# Fitting a nanobody to the strands of a lipocalin-like domain

The surface this nanobody covered was mostly a spread of beta strands, rich in serine and threonine and dotted with small hydrophobic side chains, with loops and a short helix at its margins. It belonged to a bacterial lipocalin-like domain-containing protein.

Target sequence: MKKLSALILALSAAMLVSCGGKGDNPTPANDDAASWKLGDYSYVKGGSSQSSQTNDGKTITAIVVSTTGDGGNYGAFSGSAVTITFYSNLGEGTYTLGTTETMVSNPASKIMNIDCTIGTAVNTGAVLYDSPSGGTAEVTKDSNGKFHVSVTTPVTLTKKISTGGGIPAAKDSYQFTLKNAN

Starting nanobody: QVQLVESGGGLVQAGGSLRLSCTASGRSLFIFLMAWFRQAPGKERDRVSAIDSVMGSTWYHDSVKGRFTISRDNAKNTVYLQMNSLKPEDTAVYYCAASDRYLGLPYFYYLYWGQGTQVTVSS

Modelled complex:
């Protein structure tokens, strides 16, 4: 399954320079490119998709943005994906970040869950960080009907899932920002 | 909070076909991954096939490639496994599994499991 690995293989070498000085982070190819930061690590979208599911008359939209590339194994923090879920029937505007449990318990409220996963390409550890209660995201909708999500004021994401032995150097939490996930 | 209900198992002669269905119901999370696993008597549970709801990627165990096809109806939260050219070695209890967390297909994190449906392939 070659596409299974594509979500992990899109790694930018610039994401590996988190210990460098100012100006080591790559500039996005254009202002519309999705990007995110987790702690001192910066990531740029390589691939993305949006999809919706209807449950109990409510429409949940998921947006996944991930790093992509030509493959290969990289060290810890070398690959990342952001997963966004929200009741998209509630439309554009400011959403409060929360856990999936909070979101599903309050389906008439603009509550959004955001996860950020870091890991390596294949057969290595991964760690998922989950959004807390509090903080905000902005949702807009473009002329093609695609949703765009940003988290401009940093929020703390907290480790929730560790798999494949995790990533030993990964902290329990990181500050997170997100630009233009679509 | 999510229930998975499988159907479509049964007895079939070798060379025959079956179509398994699994519907996710209850609430309320986006289901990113759905998969079929199988467990033969005395063996560990193995992943047979998986499908990603957002990126559209599919995965197949080598032993079923070319014979089995996974598909999904996102509107119904239903996954299907079309099983063709069945062999006695395909005899197992088939389980539907799902995840509402995105770690990708190689990171096996499935939160919800069905009760299983028996597939028996006679020679």
């Amino acid at each position: 399954m070659k596409k299974l690995s594509a979500l992990i293989l899109a790694l930018s070498a610039a994401m590996l320079v988190s210990c460098g000085g100012k100006g080591d982070n790559p500039t996005p190819a254009n202002d519309d490119a999705a990007s995110w930061k987790l702690g001192d690590y910066s990531y740029v979208k390589g691939g993305s998709s949006q999809s919706s599911q209807t449950n109990d008359g409510k429409t949940i939209t998921a947006i996944v943005v991930s790093t992509t590339g030509d493959g290969g194994n990289y060290g810890a923090f070398s690959g990342s994906a952001v997963t966004i879920t929200f009741y998209s029937n509630l439309g554009e505007g400011t959403y409060t970040l929360g856990t999936t449990e909070t979101m599903v318990s309050n389906p008439a409220s603009k509550i959004m869950n955001i996860d950020c996963t870091i890991g390596t390409a294949v057969n290595t550890g991964a760690v998922l960080y989950d959004s807390p209660s509090g903080g905000t995201a902005e949702v807009t909708k473009d002329s093609n009907g695609k949703f765009h999500v940003s988290v401009t004021t940093p929020v703390t994401l907290t480790k929730k899932i560790s798999t494949g032995g995790g990533i030993p150097a990964a902290k329990d939490s990181y500050q997170f920002t997100l630009k233009n996930a679509n | 909070q999510v229930q998975l209900v499988e159907s479509g198992g049964g007895l079939v002669q070798a060379g025959g076909s079956l179509r398994l269905s699994c519907t996710a119901s209850g609430r309320s999370l986006f289901i990113f991954l759905m998969a079929w696993f199988r467990q033969a008597p005395g063996k560990e549970r193995d992943r047979v096939s998986a499908i990603d709801s957002v990126m559209g990627s599919t995965w197949y165990h080598d032993s079923v490639k070319g014979r089995f096809t996974i598909s999904r109806d996102n509107a119904k939260n239903t996954v299907y496994l079309q099983m063709n050219s069945l062999k006695p070695e395909d005899t197992a209890v088939y389980y539907c599994a799902a995840s509402d967390r995105y770690l990708g297909l190689p990171y096996f994190y499935y939160l919800y499991w069905g009760q299983g449906t028996q597939v028996t392939v006679s020679s």

Residues are numbered sequentially along each chain, not by an antibody scheme. All structures and binding changes here were computed, and none was measured in the lab. At each step, a script made one or more mutations in the running best.

## CDR3's charged contact

Step 1 was T58->Y/R101->S, and predicted binding got far worse. The binder's R101 had formed salt bridges with target D115 and D130 and rested against K160 and I161, despite the lysine's like charge. Binder T58 had no steady contact. The variant could not be placed reliably, plausibly because the salt bridges were gone, though neither mutation was tested alone.

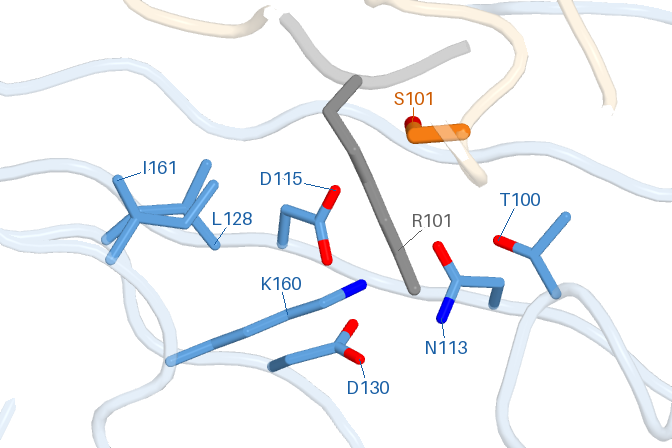
R101->S near target D115, D130 and K160, with the old side chain gray, the new one orange and target residues blue. Each close-up shows one of several predicted models, with close polar atoms joined by dashes; the text counts only contacts that most of the models share.

## CDR1 and its neighbors along the strands

As a variant of the running best, I31->T/S57->D in step 2 was a far weaker predicted binder. Binder I31 had made a backbone hydrogen bond to target Q53, while binder S57 had no lasting partner. No dependable pose emerged, which those contacts alone did not explain.

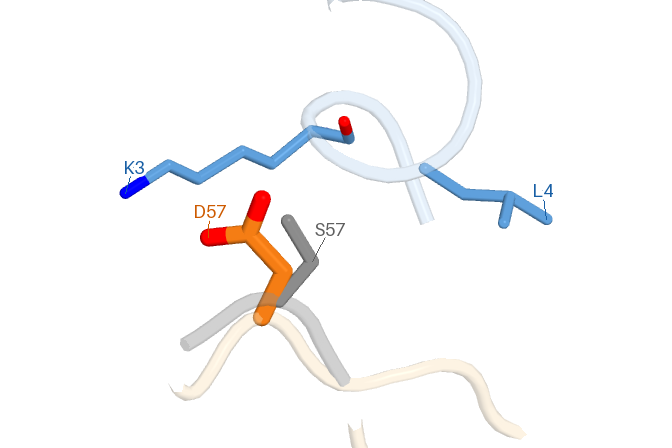
S57->D, laid onto the earlier pose, near target K3 and L4.

Relative to the running best, F30->L in step 3 weakened the modelled interaction. The CDR1 phenylalanine had lain across target S51, S52, Q53, I60 and A62, and with leucine the pose became uncertain. Leucine is also hydrophobic, so this patch probably favored the breadth of a flat ring.

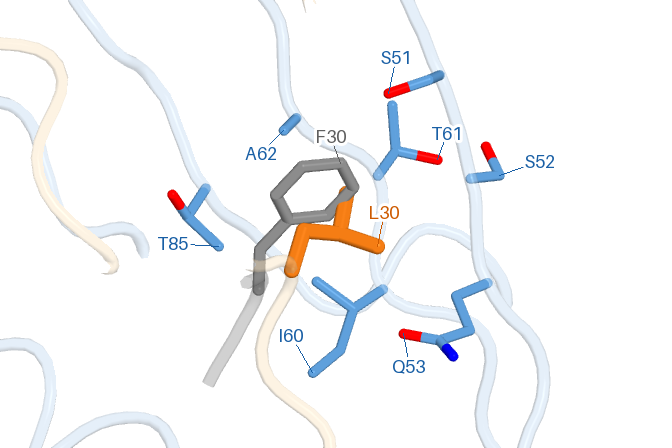
F30->L among target S51, S52, Q53, I60 and A62.

With F32->Y/Y107->P in step 4, predicted binding stayed about where it was, but in a different pose. Binder residue 32 left target A62, T83 and T85 for the helix residues T100 and V104. In CDR3, proline gave up the tyrosine's contacts with target A126 and T163. A similar outcome thus concealed a different interface, and the pair was not kept.

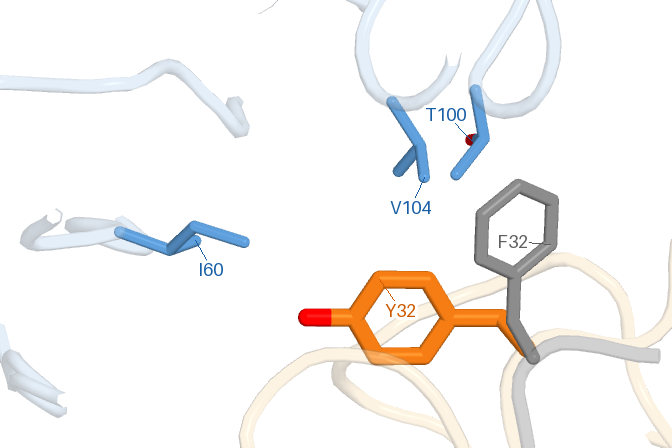
F32->Y near target I60, T100 and V104, with the old binder laid onto the new pose.

The F30->D variant of step 5 was predicted to bind far more weakly, and it had no convincing placement. Aspartate removed the ring and brought a charge toward target I60 and A62, where burying it would probably be costly.

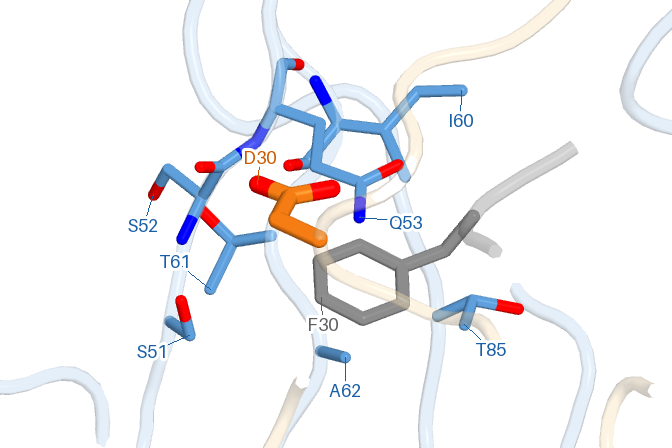
F30->D, laid onto the earlier pose, near target Q53, I60 and A62.

In step 6, I31->K/S53->I made the computed interaction far weaker. The original residues had formed backbone hydrogen bonds to target Q53 and S51, respectively, and the variant could not be positioned with confidence. New side chains can disturb such bonds by reshaping a loop, but either mutation could have been responsible.

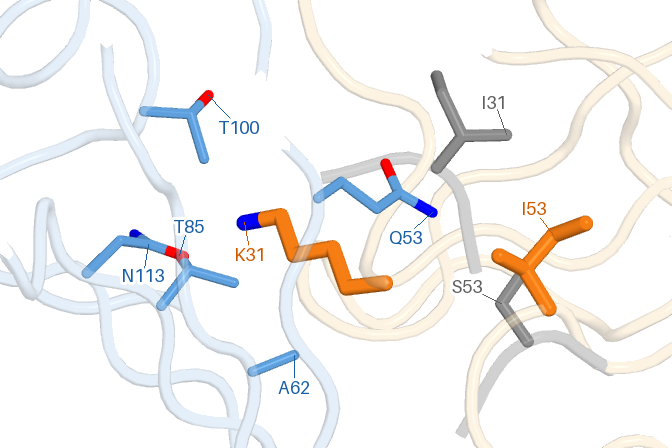
I31->K/S53->I, laid onto the earlier pose, near target Q53, A62 and T85.

## The flanks of CDR1 and CDR3

When it came to Y109->E in step 7, predicted binding was about unchanged. The CDR3 tyrosine had leaned on target I161, whereas glutamate only grazed T163 in a shifted pose. That ring seemed dispensable in this background, but the mutation was not carried forward.

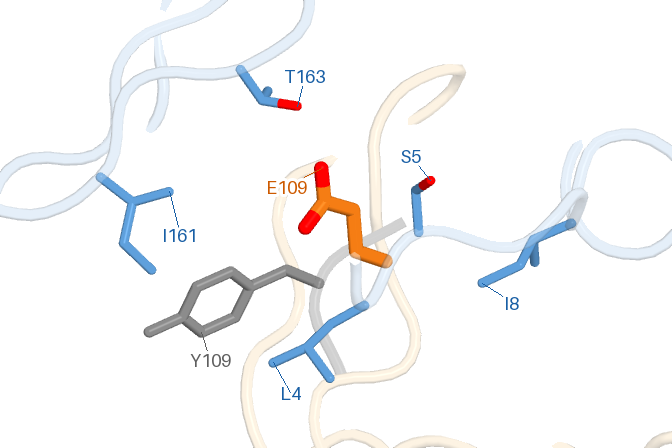
Y109->E near target I161 and T163.

As a variant of the running best, R27->V/S28->L in step 8 was a far weaker binder in the prediction, with no reliable pose. Binder R27 had lacked a steady contact, and S28 had only brushed target I60, Y87 and V104. Such light contacts explained little, though the hydrophobic replacements may have altered CDR1's shape.

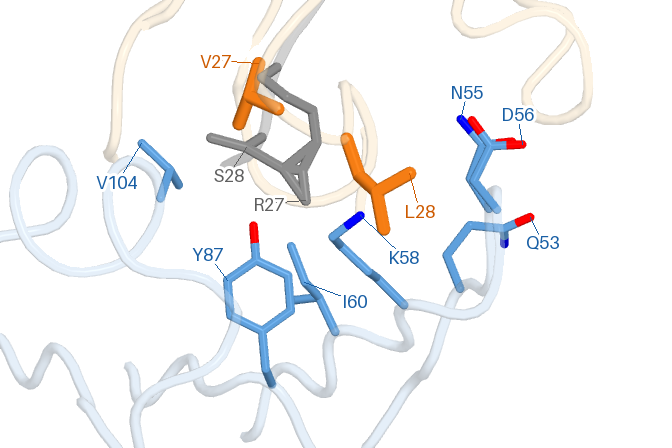
R27->V/S28->L near target N55, I60, Y87 and V104.

Relative to the running best, L29->F/Y110->P in step 9 strengthened the predicted interaction. Binder F29 met target T100 and V104, just as leucine had, and neither residue at binder position 110 held a steady contact. The ring may have fitted the helix better, or proline may have stiffened CDR3, but the contacts could not settle it. Both mutations entered the running best.

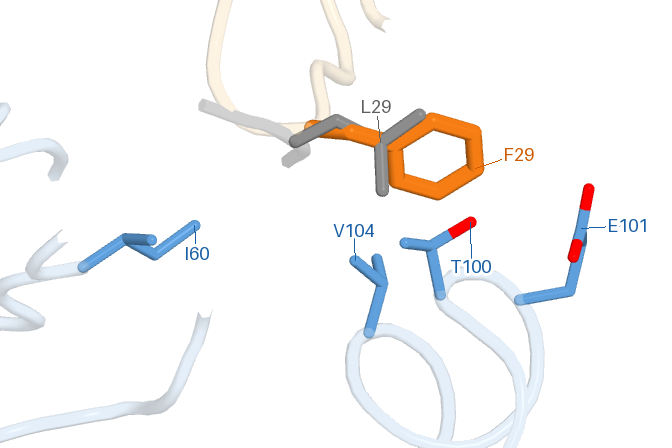
L29->F near target I60, T100, E101 and V104.

## The strands beneath CDR1 and CDR2

With F32->Y alone in step 10, modelled binding got worse. Phenylalanine had covered target A62, V64, T83 and T85, while tyrosine kept only A62 and T83. The pose shifted, costing binder I31 its backbone bond to target Q53, and binder V54 and M55 their contacts with target S51 and S49. The added hydroxyl apparently fitted this site poorly, consistent with tyrosine's departure from it in step 4.

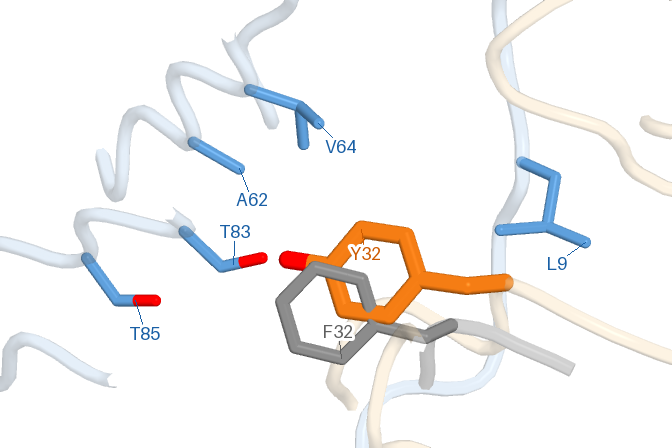
F32->Y over target A62, V64, T83 and T85.

The S53->T variant of step 11 was a stronger predicted binder and became the running best. The CDR2 serine had by now only skimmed target S51, whereas threonine hydrogen-bonded to target Q53. Binder F29 traded target T100 for contact and a backbone hydrogen bond with N55, and framework N77 gained a bond to the backbone of target T54. Threonine's extra methyl may have helped orient its hydroxyl.

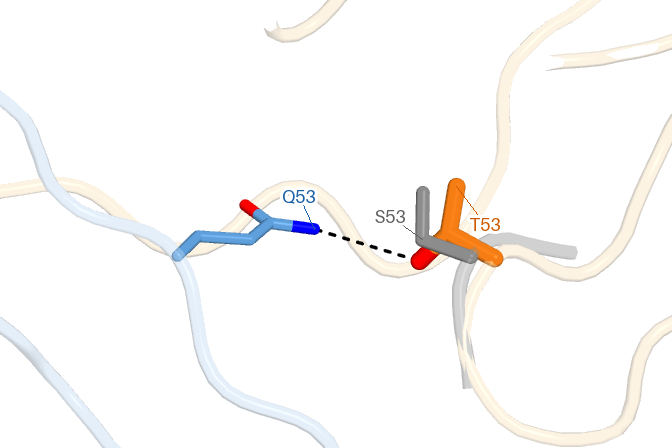
The binder's S53->T beside the target's Q53.

## Aromatic side chains across the interface

In step 12, Y107->F made the predicted interaction far weaker. The CDR3 tyrosine had hydrogen-bonded to the backbone of target V122 and G125 while lying against N123, G125 and A126. Phenylalanine retained only its packing with G125 and A126. The pose shifted, and the new links from binder F29 and N77 to target N55 and T54 disappeared. The hydroxyl seemed to anchor this particular pose, since step 4 had tolerated its loss in a different one.

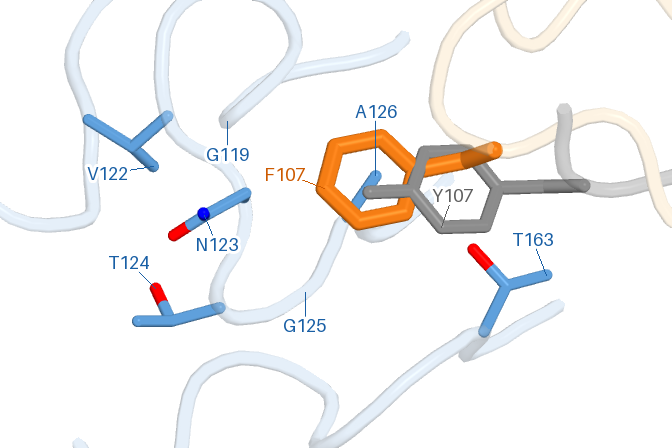
Y107->F near target V122, N123, G125 and A126.

When it came to F29->I/I31->Y in step 13, computed binding got far worse. Binder F29 and I31 had made backbone hydrogen bonds to target N55 and Q53, and no trustworthy pose remained. Moving the aromatic bulk along CDR1 may have distorted the loop, although the mutations' effects could not be separated.

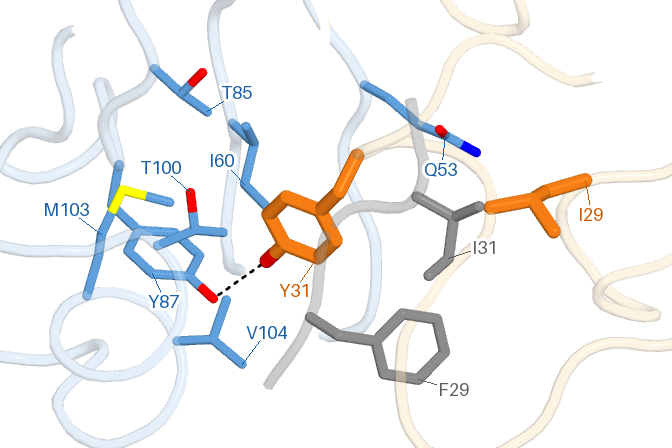
F29->I/I31->Y near target Q53, I60, T100 and V104.

As a variant of the running best, Y102->M in step 14 was expected to bind far more weakly. Methionine preserved this CDR3 position's backbone bond to target T117 but lost the ring's contacts with V64, A81 and T83. Binder F29 fell back from target N55 to T100 and V104, and binder N77 lost its bond to target T54. A slim, flexible chain was probably a poor substitute for a broad ring.

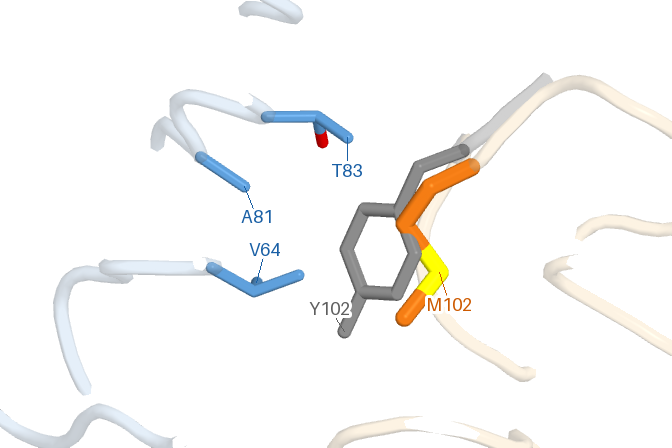
Y102->M over target V64, A81 and T83.

Relative to the running best, F30->S in step 15 greatly weakened the modelled interaction. The pose shifted, and serine touched target E101 instead of the ring's patch around I60 and A62. CDR1 also lost its backbone bonds to target N55 and Q53. As with leucine and aspartate, the missing ring was the likely cause.

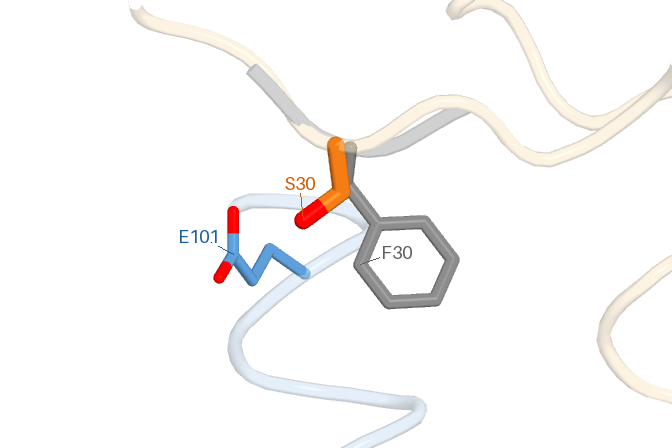
F30->S near target E101, with the old binder laid onto the new pose.

## Polar and nonpolar contacts on the strands

With T53->I in step 16, predicted binding got far worse. Isoleucine is branched like threonine but has no hydroxyl, and it exchanged the hydrogen bond to target Q53 for a faint touch on S51. In the shifted pose, binder F29 and F30 picked up target V104 and T85, but F29's hold on target N55 and N77's bond to target T54 were lost. This suggested that branching alone did not explain threonine's advantage.

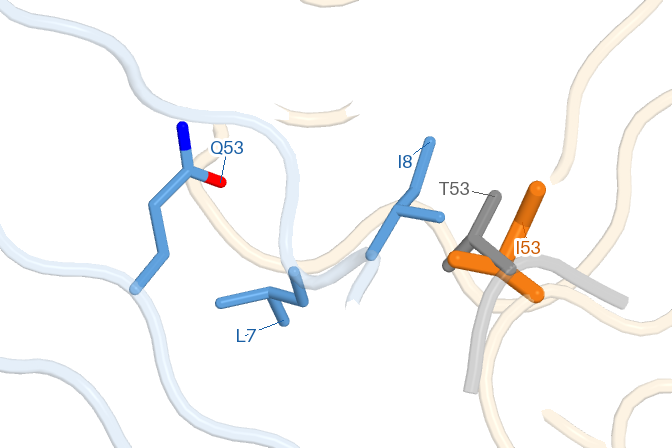
The binder's T53->I near target L7, I8 and Q53.

The Y109->N variant of step 17 was a weaker predicted binder. Tyrosine had rested on target I161 and T163, while the shorter asparagine found no lasting contact. Binder F29 again lost target N55, and binder N77 lost target T54. Since glutamate had been tolerated here earlier, the ring's value may have depended on the rest of the design or on its replacement.

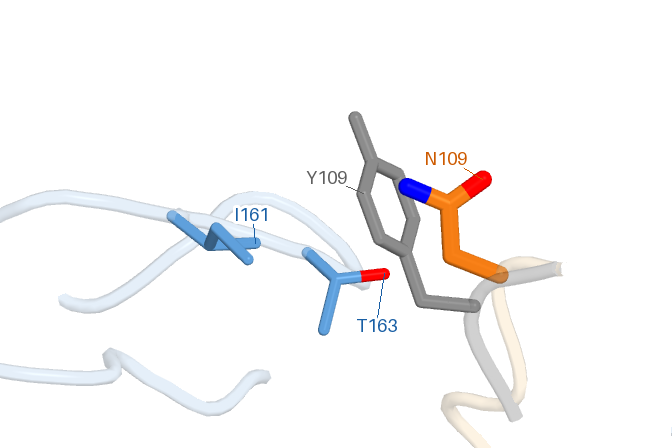
Y109->N beside target I161 and T163.

In step 18, F32->I made the computed interaction far weaker. Of target A62, V64, T83 and T85, isoleucine reached only T83. The pose moved, and CDR1's backbone bonds to target N55 and Q53 broke. Hydrophobicity without the ring's shape was apparently not enough.

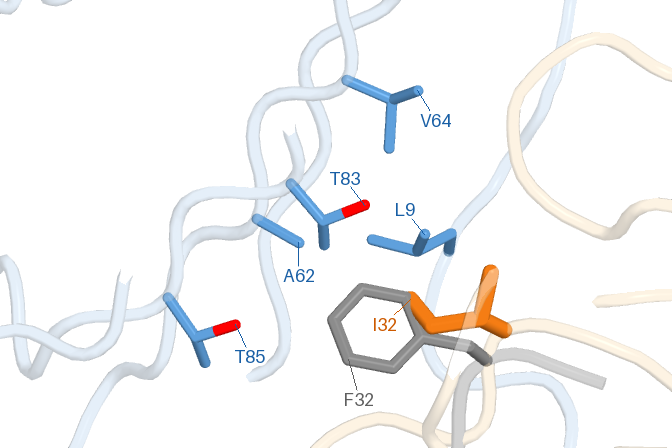
F32->I over target A62, V64, T83 and T85.

## The interface as a whole

The overall best came from step 11 and carried L29->F/S53->T/Y110->P. It was predicted to bind far better than the starting nanobody, with a confidently modelled interface.

Final sequence: QVQLVESGGGLVQAGGSLRLSCTASGRSFFIFLMAWFRQAPGKERDRVSAIDTVMGSTWYHDSVKGRFTISRDNAKNTVYLQMNSLKPEDTAVYYCAASDRYLGLPYFYPLYWGQGTQVTVSS

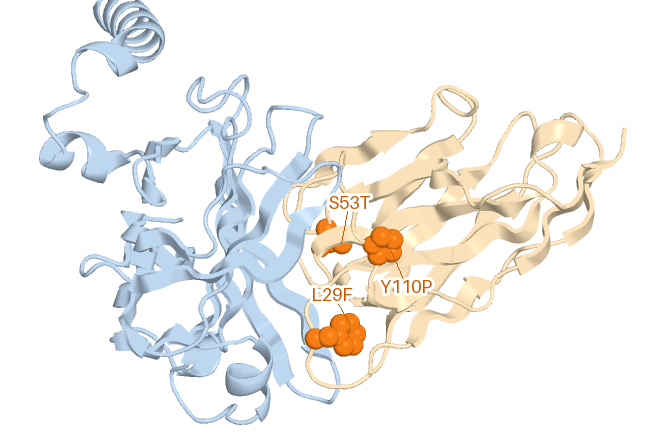
The whole final complex, with the target pale blue, the binder pale orange and the side chains of L29->F/S53->T/Y110->P as orange spheres.

The predictions favored aromatic rings spread over the target's small strand residues: phenylalanine at binder positions 30 and 32, tyrosine at 102 and, less firmly, tyrosine at 109. They also favored well-placed hydroxyls, with binder T53 facing target Q53 and binder Y107 reaching the backbone of target V122 and G125. Binder F29 and P110 were supported only as a pair, and the case for keeping R101 opposite target D115 also rested on a double mutation.

In this pose, the predictions argued against replacing the rings at 30, 32 or 102 with nonaromatic side chains, even hydrophobic ones, against adding a hydroxyl at 32, and against removing one at 53 or 107. They favored designs that kept CDR1's backbone bonded to target Q53 and N55, with framework N77 holding target T54 and N55 alongside it.